Side-chain changes in a minibinder against a DUF4376 domain

A phenylalanine on one strand of the target, followed directly by a run of acidic residues, marks one end of the site studied here. The rest of the site extends over nearby loops and helices. The target is a DUF4376 domain-containing protein from the Chryseobacterium group, and the binder is a 68-residue minibinder with two helices. All structures and changes in binding reported here are predictions, not measurements.

Target sequence: MSNFALEIFDDESPKCRFYTVKLDGEELSETDKFFEKHYETDRLKPYVQQLSVFISDTIGTKRGAINDFFREERKAQALPPPAKIEIEEVDFGEDFPLRLYCMRLSSSCVILFNGGEKTSWAAQDGETKVAFREANHYADKIQMALNNGDIKLCAKKREILDTTTEKPYTELF

Starting binder sequence: MEEEEEELEEAIEEVKREVRLWRKAYYIFSYYISKNGSSPDDQEIERELYRLYKEARALLRELLAERR

The binder's first helix runs from target Phe9 and its acidic neighbors to target Tyr39 and the helix spanning Gln49 to Ser56. Its second helix faces target Glu27 and Glu36. Each variant is made from the current lead, initially the starting design, and compared with it. Changes always refer to binder residues.

Lys24Met alters a first-helix lysine that forms a salt bridge with target Asp10 and a hydrogen bond with target Ser13. If tested, this variant should come out behind the current lead. The methionine only grazes target Asp10, Glu12 and Ser56. It has similar reach but no charged amino group, which probably makes it a poor partner for this acidic, polar loop.

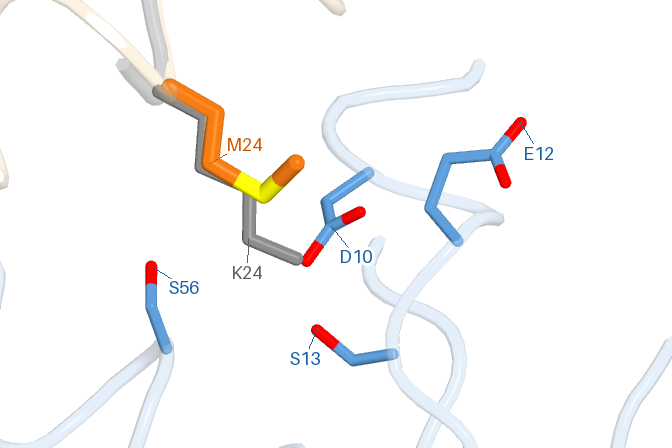
Lys24Met near target Asp10, Glu12, Ser13 and Ser56, with the old side chain in gray, the new one in orange and target residues in blue. The close-ups each come from a single predicted structure, whose polar contacts are dashed; the text counts only contacts that most of the models share.

Ala65Lys lies near the end of the second helix, where the alanine has no lasting contact with the target. Predicted recognition of the target is intact in this variant. The lysine finds no partner either, so an added positive charge here seems to offer little. The lead is unchanged.

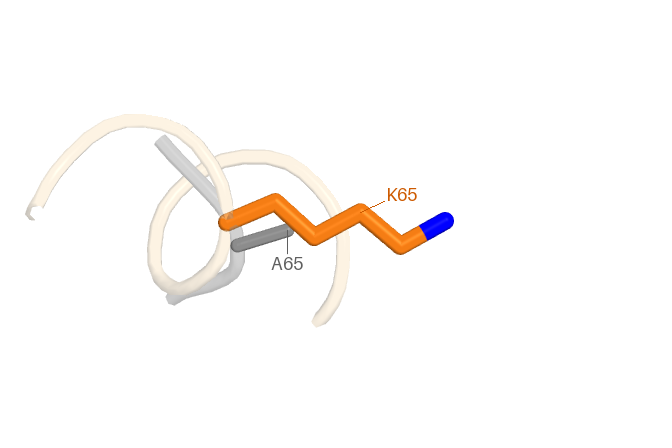
Ala65Lys, with no target residue near enough to be drawn.

Glu10Ala+Leu64Arg+Ala65Lys combines a first-helix change with two in the second helix, all at residues without steady target contact. This form is predicted to perform better than the current lead, and all three changes are carried forward. Binder Arg64 makes a salt bridge with target Glu7 and a hydrogen bond to the backbone of target Glu27, although it also sits near the like charge of target Lys22. Binder Ala10 and Lys65 remain off the interface. The arginine is a plausible source of the gain, but it is not tested alone, and removing a glutamate may also help against an acidic surface.

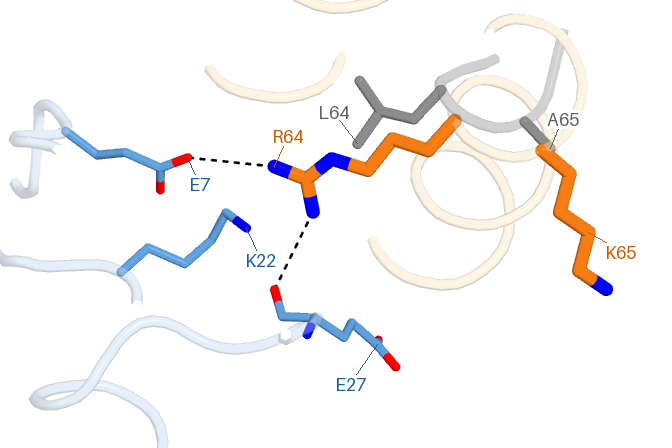
Leu64Arg and Ala65Lys with target Glu7, Lys22 and Glu27.

Arg20Val replaces a first-helix arginine that lies against target Ile8 and Phe9 and pairs with target Asp11. The computed effect on binding is strongly unfavorable. Valine makes only glancing contact with the target from Ile8 to Asp11, and binder Lys24 loses its packing against target Asp10. Arginine appears to do two jobs here, covering the strand with its long stem and meeting the aspartate with its charged tip. A short, branched side chain does neither well.

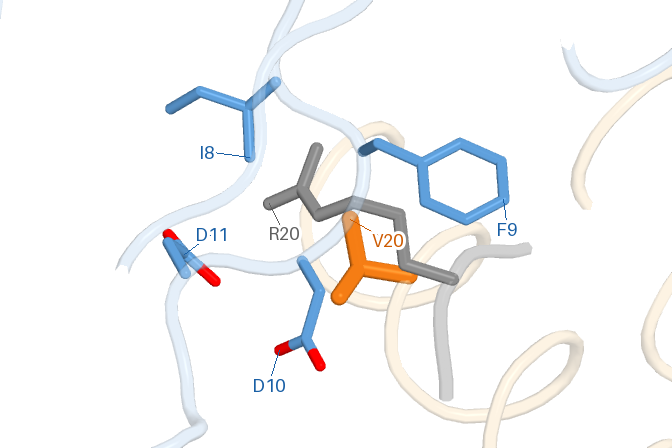
Arg20Val with target Ile8, Phe9, Asp10 and Asp11.

Arg23Lys+Ile28Lys+Glu46Met alters three positions. In the first helix, Arg23 rests on target Phe9, hydrogen bonds to its backbone and pairs with target Asp32, while Ile28 lies against target Ser56. In the second, Glu46 just brushes target Tyr39 and Lys45. The predicted effect on binding is negative. Binder Lys23 keeps the packing and the salt bridge but not the backbone hydrogen bond, Lys28 has no steady contact, and Met46 only brushes target Tyr39. Binder Lys54 also loses its salt bridge to target Glu36. Arginine's broader guanidinium group may be needed to serve both partners from position 23, but the cost cannot be assigned to one change.

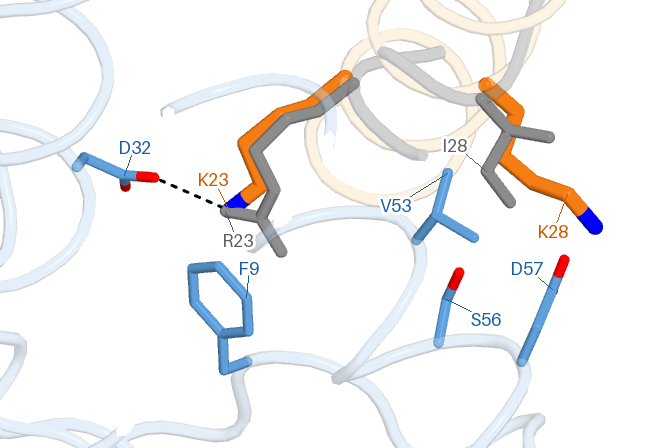
Arg23Lys and Ile28Lys with target Phe9, Asp32, Val53, Ser56 and Asp57.

Arg23Gly+Tyr32Trp removes the side chain that links target Phe9 and Asp32, and enlarges a first-helix tyrosine in light contact with target Val53 and Asp57. This variant is expected to fall far behind the current lead. The complex cannot be modelled with confidence, so no new contacts can be described. Glycine gives up the arginine's interactions and tends to destabilize helices, which could explain the result, though the tryptophan may contribute.

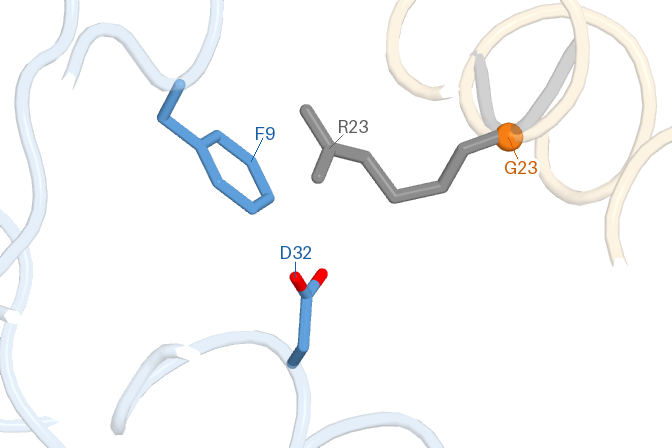
Arg23Gly, with target Phe9 and Asp32 drawn.

Arg23Phe changes the same arginine alone, placing an aromatic ring where it meets target Phe9 and Asp32. Modelled recognition of the target is much poorer. The ring packs against target Phe9 and Phe35 but can form neither the salt bridge nor the backbone hydrogen bond. Elsewhere, binder Lys16, Tyr50 and Arg64 gain packing, while the contacts from binder Lys24, Ser30 and Arg57 to target Asp10, Tyr39 and Glu27, respectively, are reduced or lost. Nonpolar contact apparently cannot replace the arginine's polar bonds, even beside aromatic target residues.

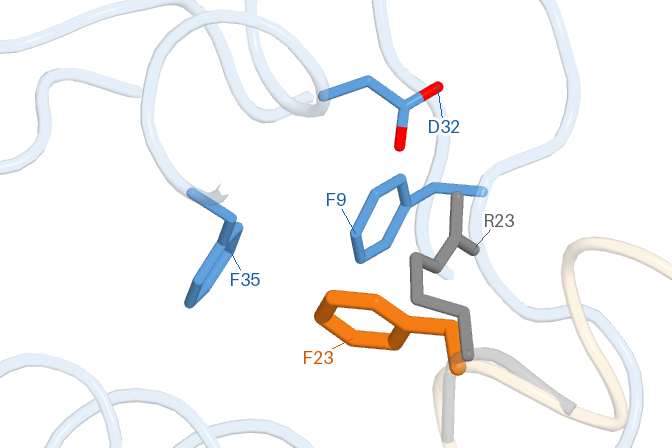
Arg23Phe with target Phe9, Asp32 and Phe35.

Lys24Ala shortens the lysine that, in the current lead, lies against target Asp10, pairs with its charge and hydrogen bonds to target Ser13. This form is predicted to perform worse than the lead. Alanine makes no steady contact with the target. Since both a long and a short neutral side chain fall behind, the charged amino group is probably what matters at this position.

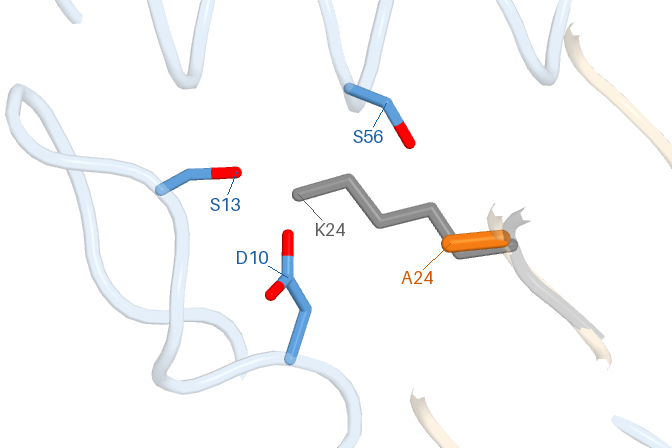
Lys24Ala with target Asp10, Ser13 and Ser56.

Arg20Glu reverses the charge of the residue that covers target Ile8 and Phe9 and pairs with target Asp11. The predicted effect on binding is highly unfavorable, and no reliable binding geometry emerges. In the lead's arrangement, a glutamate would face target Asp10, Asp11 and Glu12, where repulsion is likely. Together with the valine result, this points to a need for a long, positive side chain.

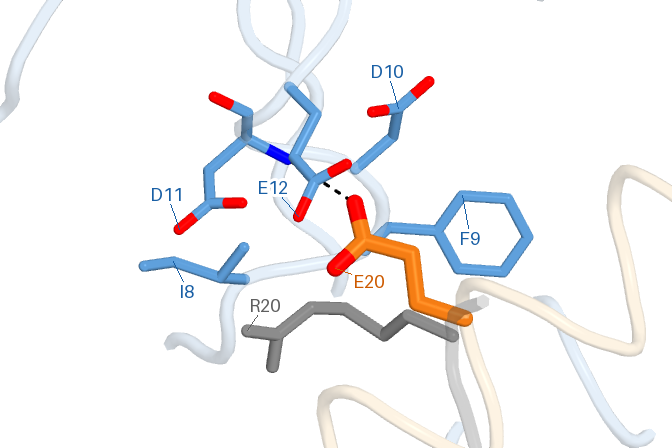
Arg20Glu, with target Ile8, Phe9, Asp10, Asp11 and Glu12 drawn.

Tyr53Trp replaces a second-helix tyrosine that hydrogen bonds to target Glu36. The computed effect on binding is large and positive, and this variant becomes the current lead. The tryptophan packs against target Glu36 instead of hydrogen bonding to it. Binder Ser30 loses its hydrogen bond to target Tyr39, and binder Arg57 its salt bridge to target Glu27. The broader ring may cover this part of the target helix more fully, but the contacts alone do not account for so large a gain.

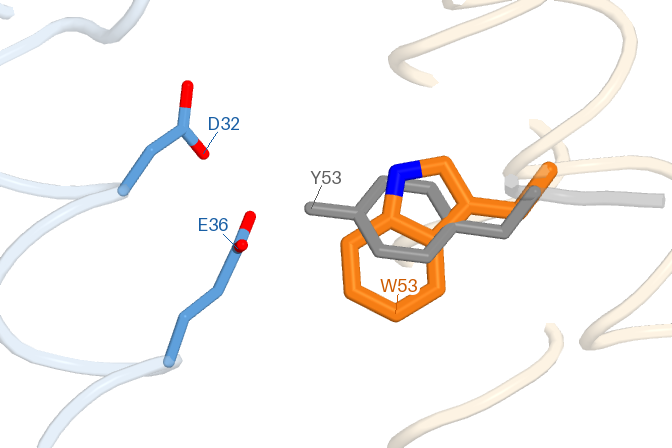
Tyr53Trp with target Asp32 and Glu36.

Tyr26Phe+Glu44Ala+Arg47Ala removes the hydroxyl from a first-helix tyrosine that both packs against and hydrogen bonds to target Tyr39. It also trims two second-helix residues with no steady target contact. This variant should come out level with the current lead, and it is not kept. Binder Phe26 retains the ring contact, and neither alanine engages the target. Binder Ser30 regains its hydrogen bond to target Tyr39, possibly compensating for the hydroxyl, while binder Ile28 loses contact with target Val53.

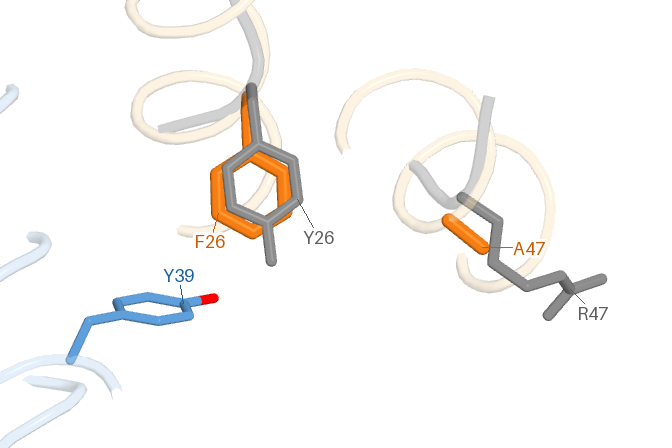
Tyr26Phe and Arg47Ala with target Tyr39.

Glu7Ala+Lys16Glu+Tyr31Phe lies entirely in the first helix. The binder's Glu7 is away from the interface, its Lys16 pairs with the target's own Glu7, and its Tyr31 rests on target Gln49, Gln50 and Val53. Predicted recognition is intact, and the lead stays as it is. Binder Ala7 and Glu16 have no steady contact, while Phe31 keeps the tyrosine's packing and adds target Val90. Binder Ile28 again loses target Val53. The ring seems to be the useful part of residue 31, and the salt bridge from residue 16 appears dispensable in this combination.

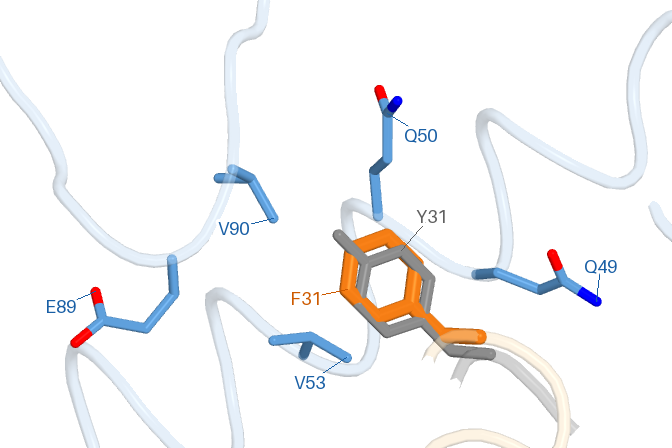
Tyr31Phe with target Gln49, Gln50, Val53, Glu89 and Val90.

Met1Gly+Ser34Asp changes the binder's first residue, which has no steady target contact, and a first-helix serine that hydrogen bonds to target Gln49. This form is predicted to perform better than the current lead, and both changes are carried forward. The aspartate keeps the bond to target Gln49, the glycine stays off the interface, and binder Ile28 gains packing against target Ser52. A carboxylate may accept a hydrogen bond from the glutamine's amide more strongly than a hydroxyl does, but neither change is tested separately.

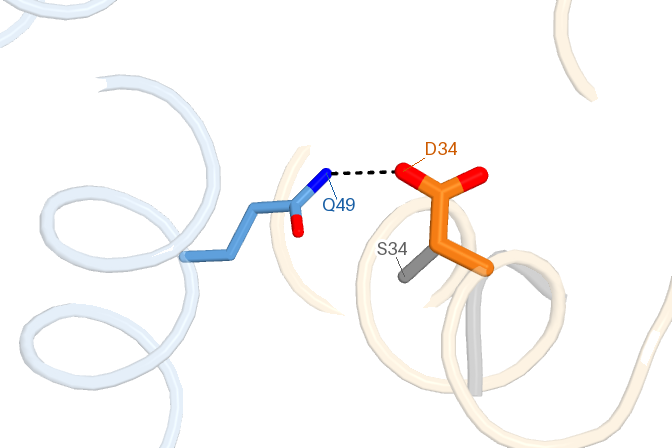
Ser34Asp with target Gln49.

Glu7Leu+Leu21His+Lys54Met alters two first-helix residues without steady target contact and a second-helix lysine paired with target Glu36. The computed effect on binding is essentially null, so the variant is not kept. Binder His21 packs against and hydrogen bonds to target Glu12, which also gains a salt bridge from binder Lys24. Binder Leu7 and Met54 make no lasting contact, and binder Tyr26 loses its hydrogen bond to target Tyr39. The gains and losses may cancel, or each may simply be small.

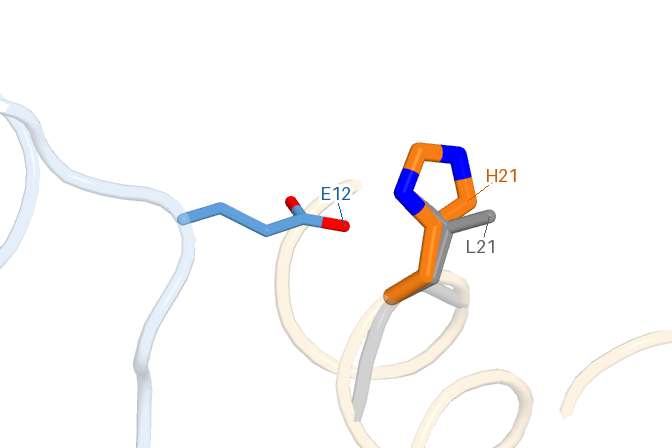
Leu21His with target Glu12.

Tyr26Phe+Glu62Ala again changes the tyrosine that packs against and hydrogen bonds to target Tyr39, now with a second-helix glutamate that lies off the interface. The predicted effect on binding is neutral, and the lead is retained. The phenylalanine keeps the packing, and the alanine has no target partner. Both variants containing Tyr26Phe therefore suggest that the hydroxyl adds little.

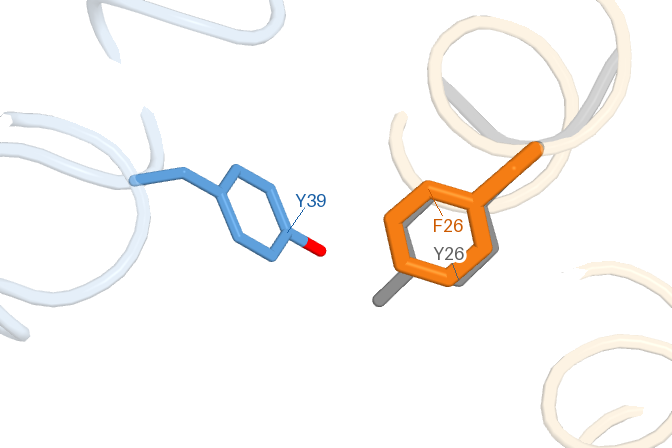
Tyr26Phe with target Tyr39.

Lys54Ala+Arg57Asp replaces two second-helix residues that form salt bridges with target Glu36, the arginine also lying against target Leu28. If tested, this variant should trail the current lead. Binder Ala54 has no steady contact, and binder Asp57 puts a negative charge near target Glu36. The far end of the interface shifts too. Binder Arg20 trades its packing on target Ile8 and its salt bridge to Asp11 for a bond to the Ile8 backbone and a salt bridge to target Glu7. Binder Arg23 loses its backbone hydrogen bond, and binder Glu13 comes near target Glu7. Because an earlier variant tolerates losing Lys54, the charge reversal is the likelier cause, although it is not isolated.

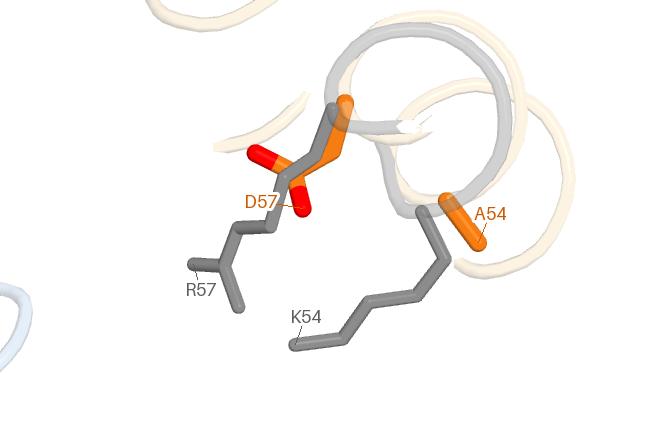
Lys54Ala and Arg57Asp, with the old binder overlaid on the new pose and no target residue near enough to be drawn.

Arg47Gln changes a second-helix arginine with no steady target contact. Predicted recognition of the target is intact. The glutamine also stays off the interface, consistent with a position that has little role in binding, and the change is not kept.

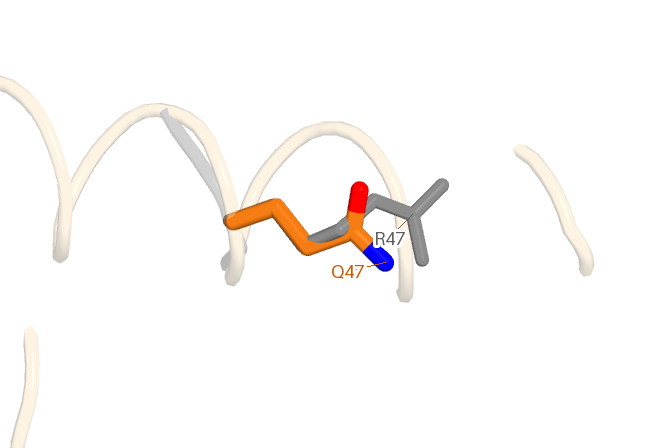
Arg47Gln, with no target residue near enough to be drawn.

The best design overall is the starting binder with Met1Gly+Glu10Ala+Ser34Asp+Tyr53Trp+Leu64Arg+Ala65Lys. It is predicted to bind far better than the start, and its interface is modelled with confidence.

Final binder sequence: GEEEEEELEAAIEEVKREVRLWRKAYYIFSYYIDKNGSSPDDQEIERELYRLWKEARALLRELRKERR

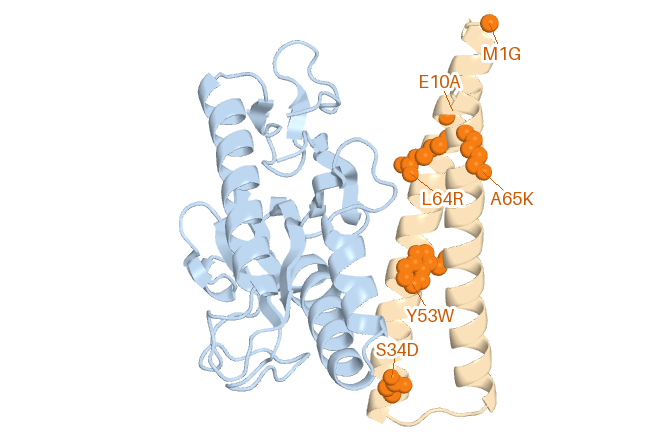
The final complex, with the target in pale blue, the binder in pale orange and side chains that differ from the start as orange spheres.

The predictions favor long, positive side chains around target Phe9. Binder Arg20 covers the strand and reaches target Asp11, Arg23 links target Phe9 to Asp32, and Lys24 meets target Asp10 and Ser13. Along the target's helices, they favor tryptophan at binder position 53, against target Glu36. Either tyrosine or phenylalanine appears to serve at positions 26 and 31, facing target Tyr39 and the Gln49 to Val53 stretch. Binder Tyr27 and Ile28 pack between these regions in the best design, though neither is varied alone.

At the edges, the better-scoring combinations include aspartate at binder position 34, beside target Gln49, and arginine at 64, beside target Glu7. Binder Arg57 is best kept facing target Glu36, while positions 47 and 65 seem tolerant. The predictions argue against nonpolar replacements at binder positions 20, 23 and 24, and against negative charges facing the target's Asp10 to Glu12 loop or its Glu36.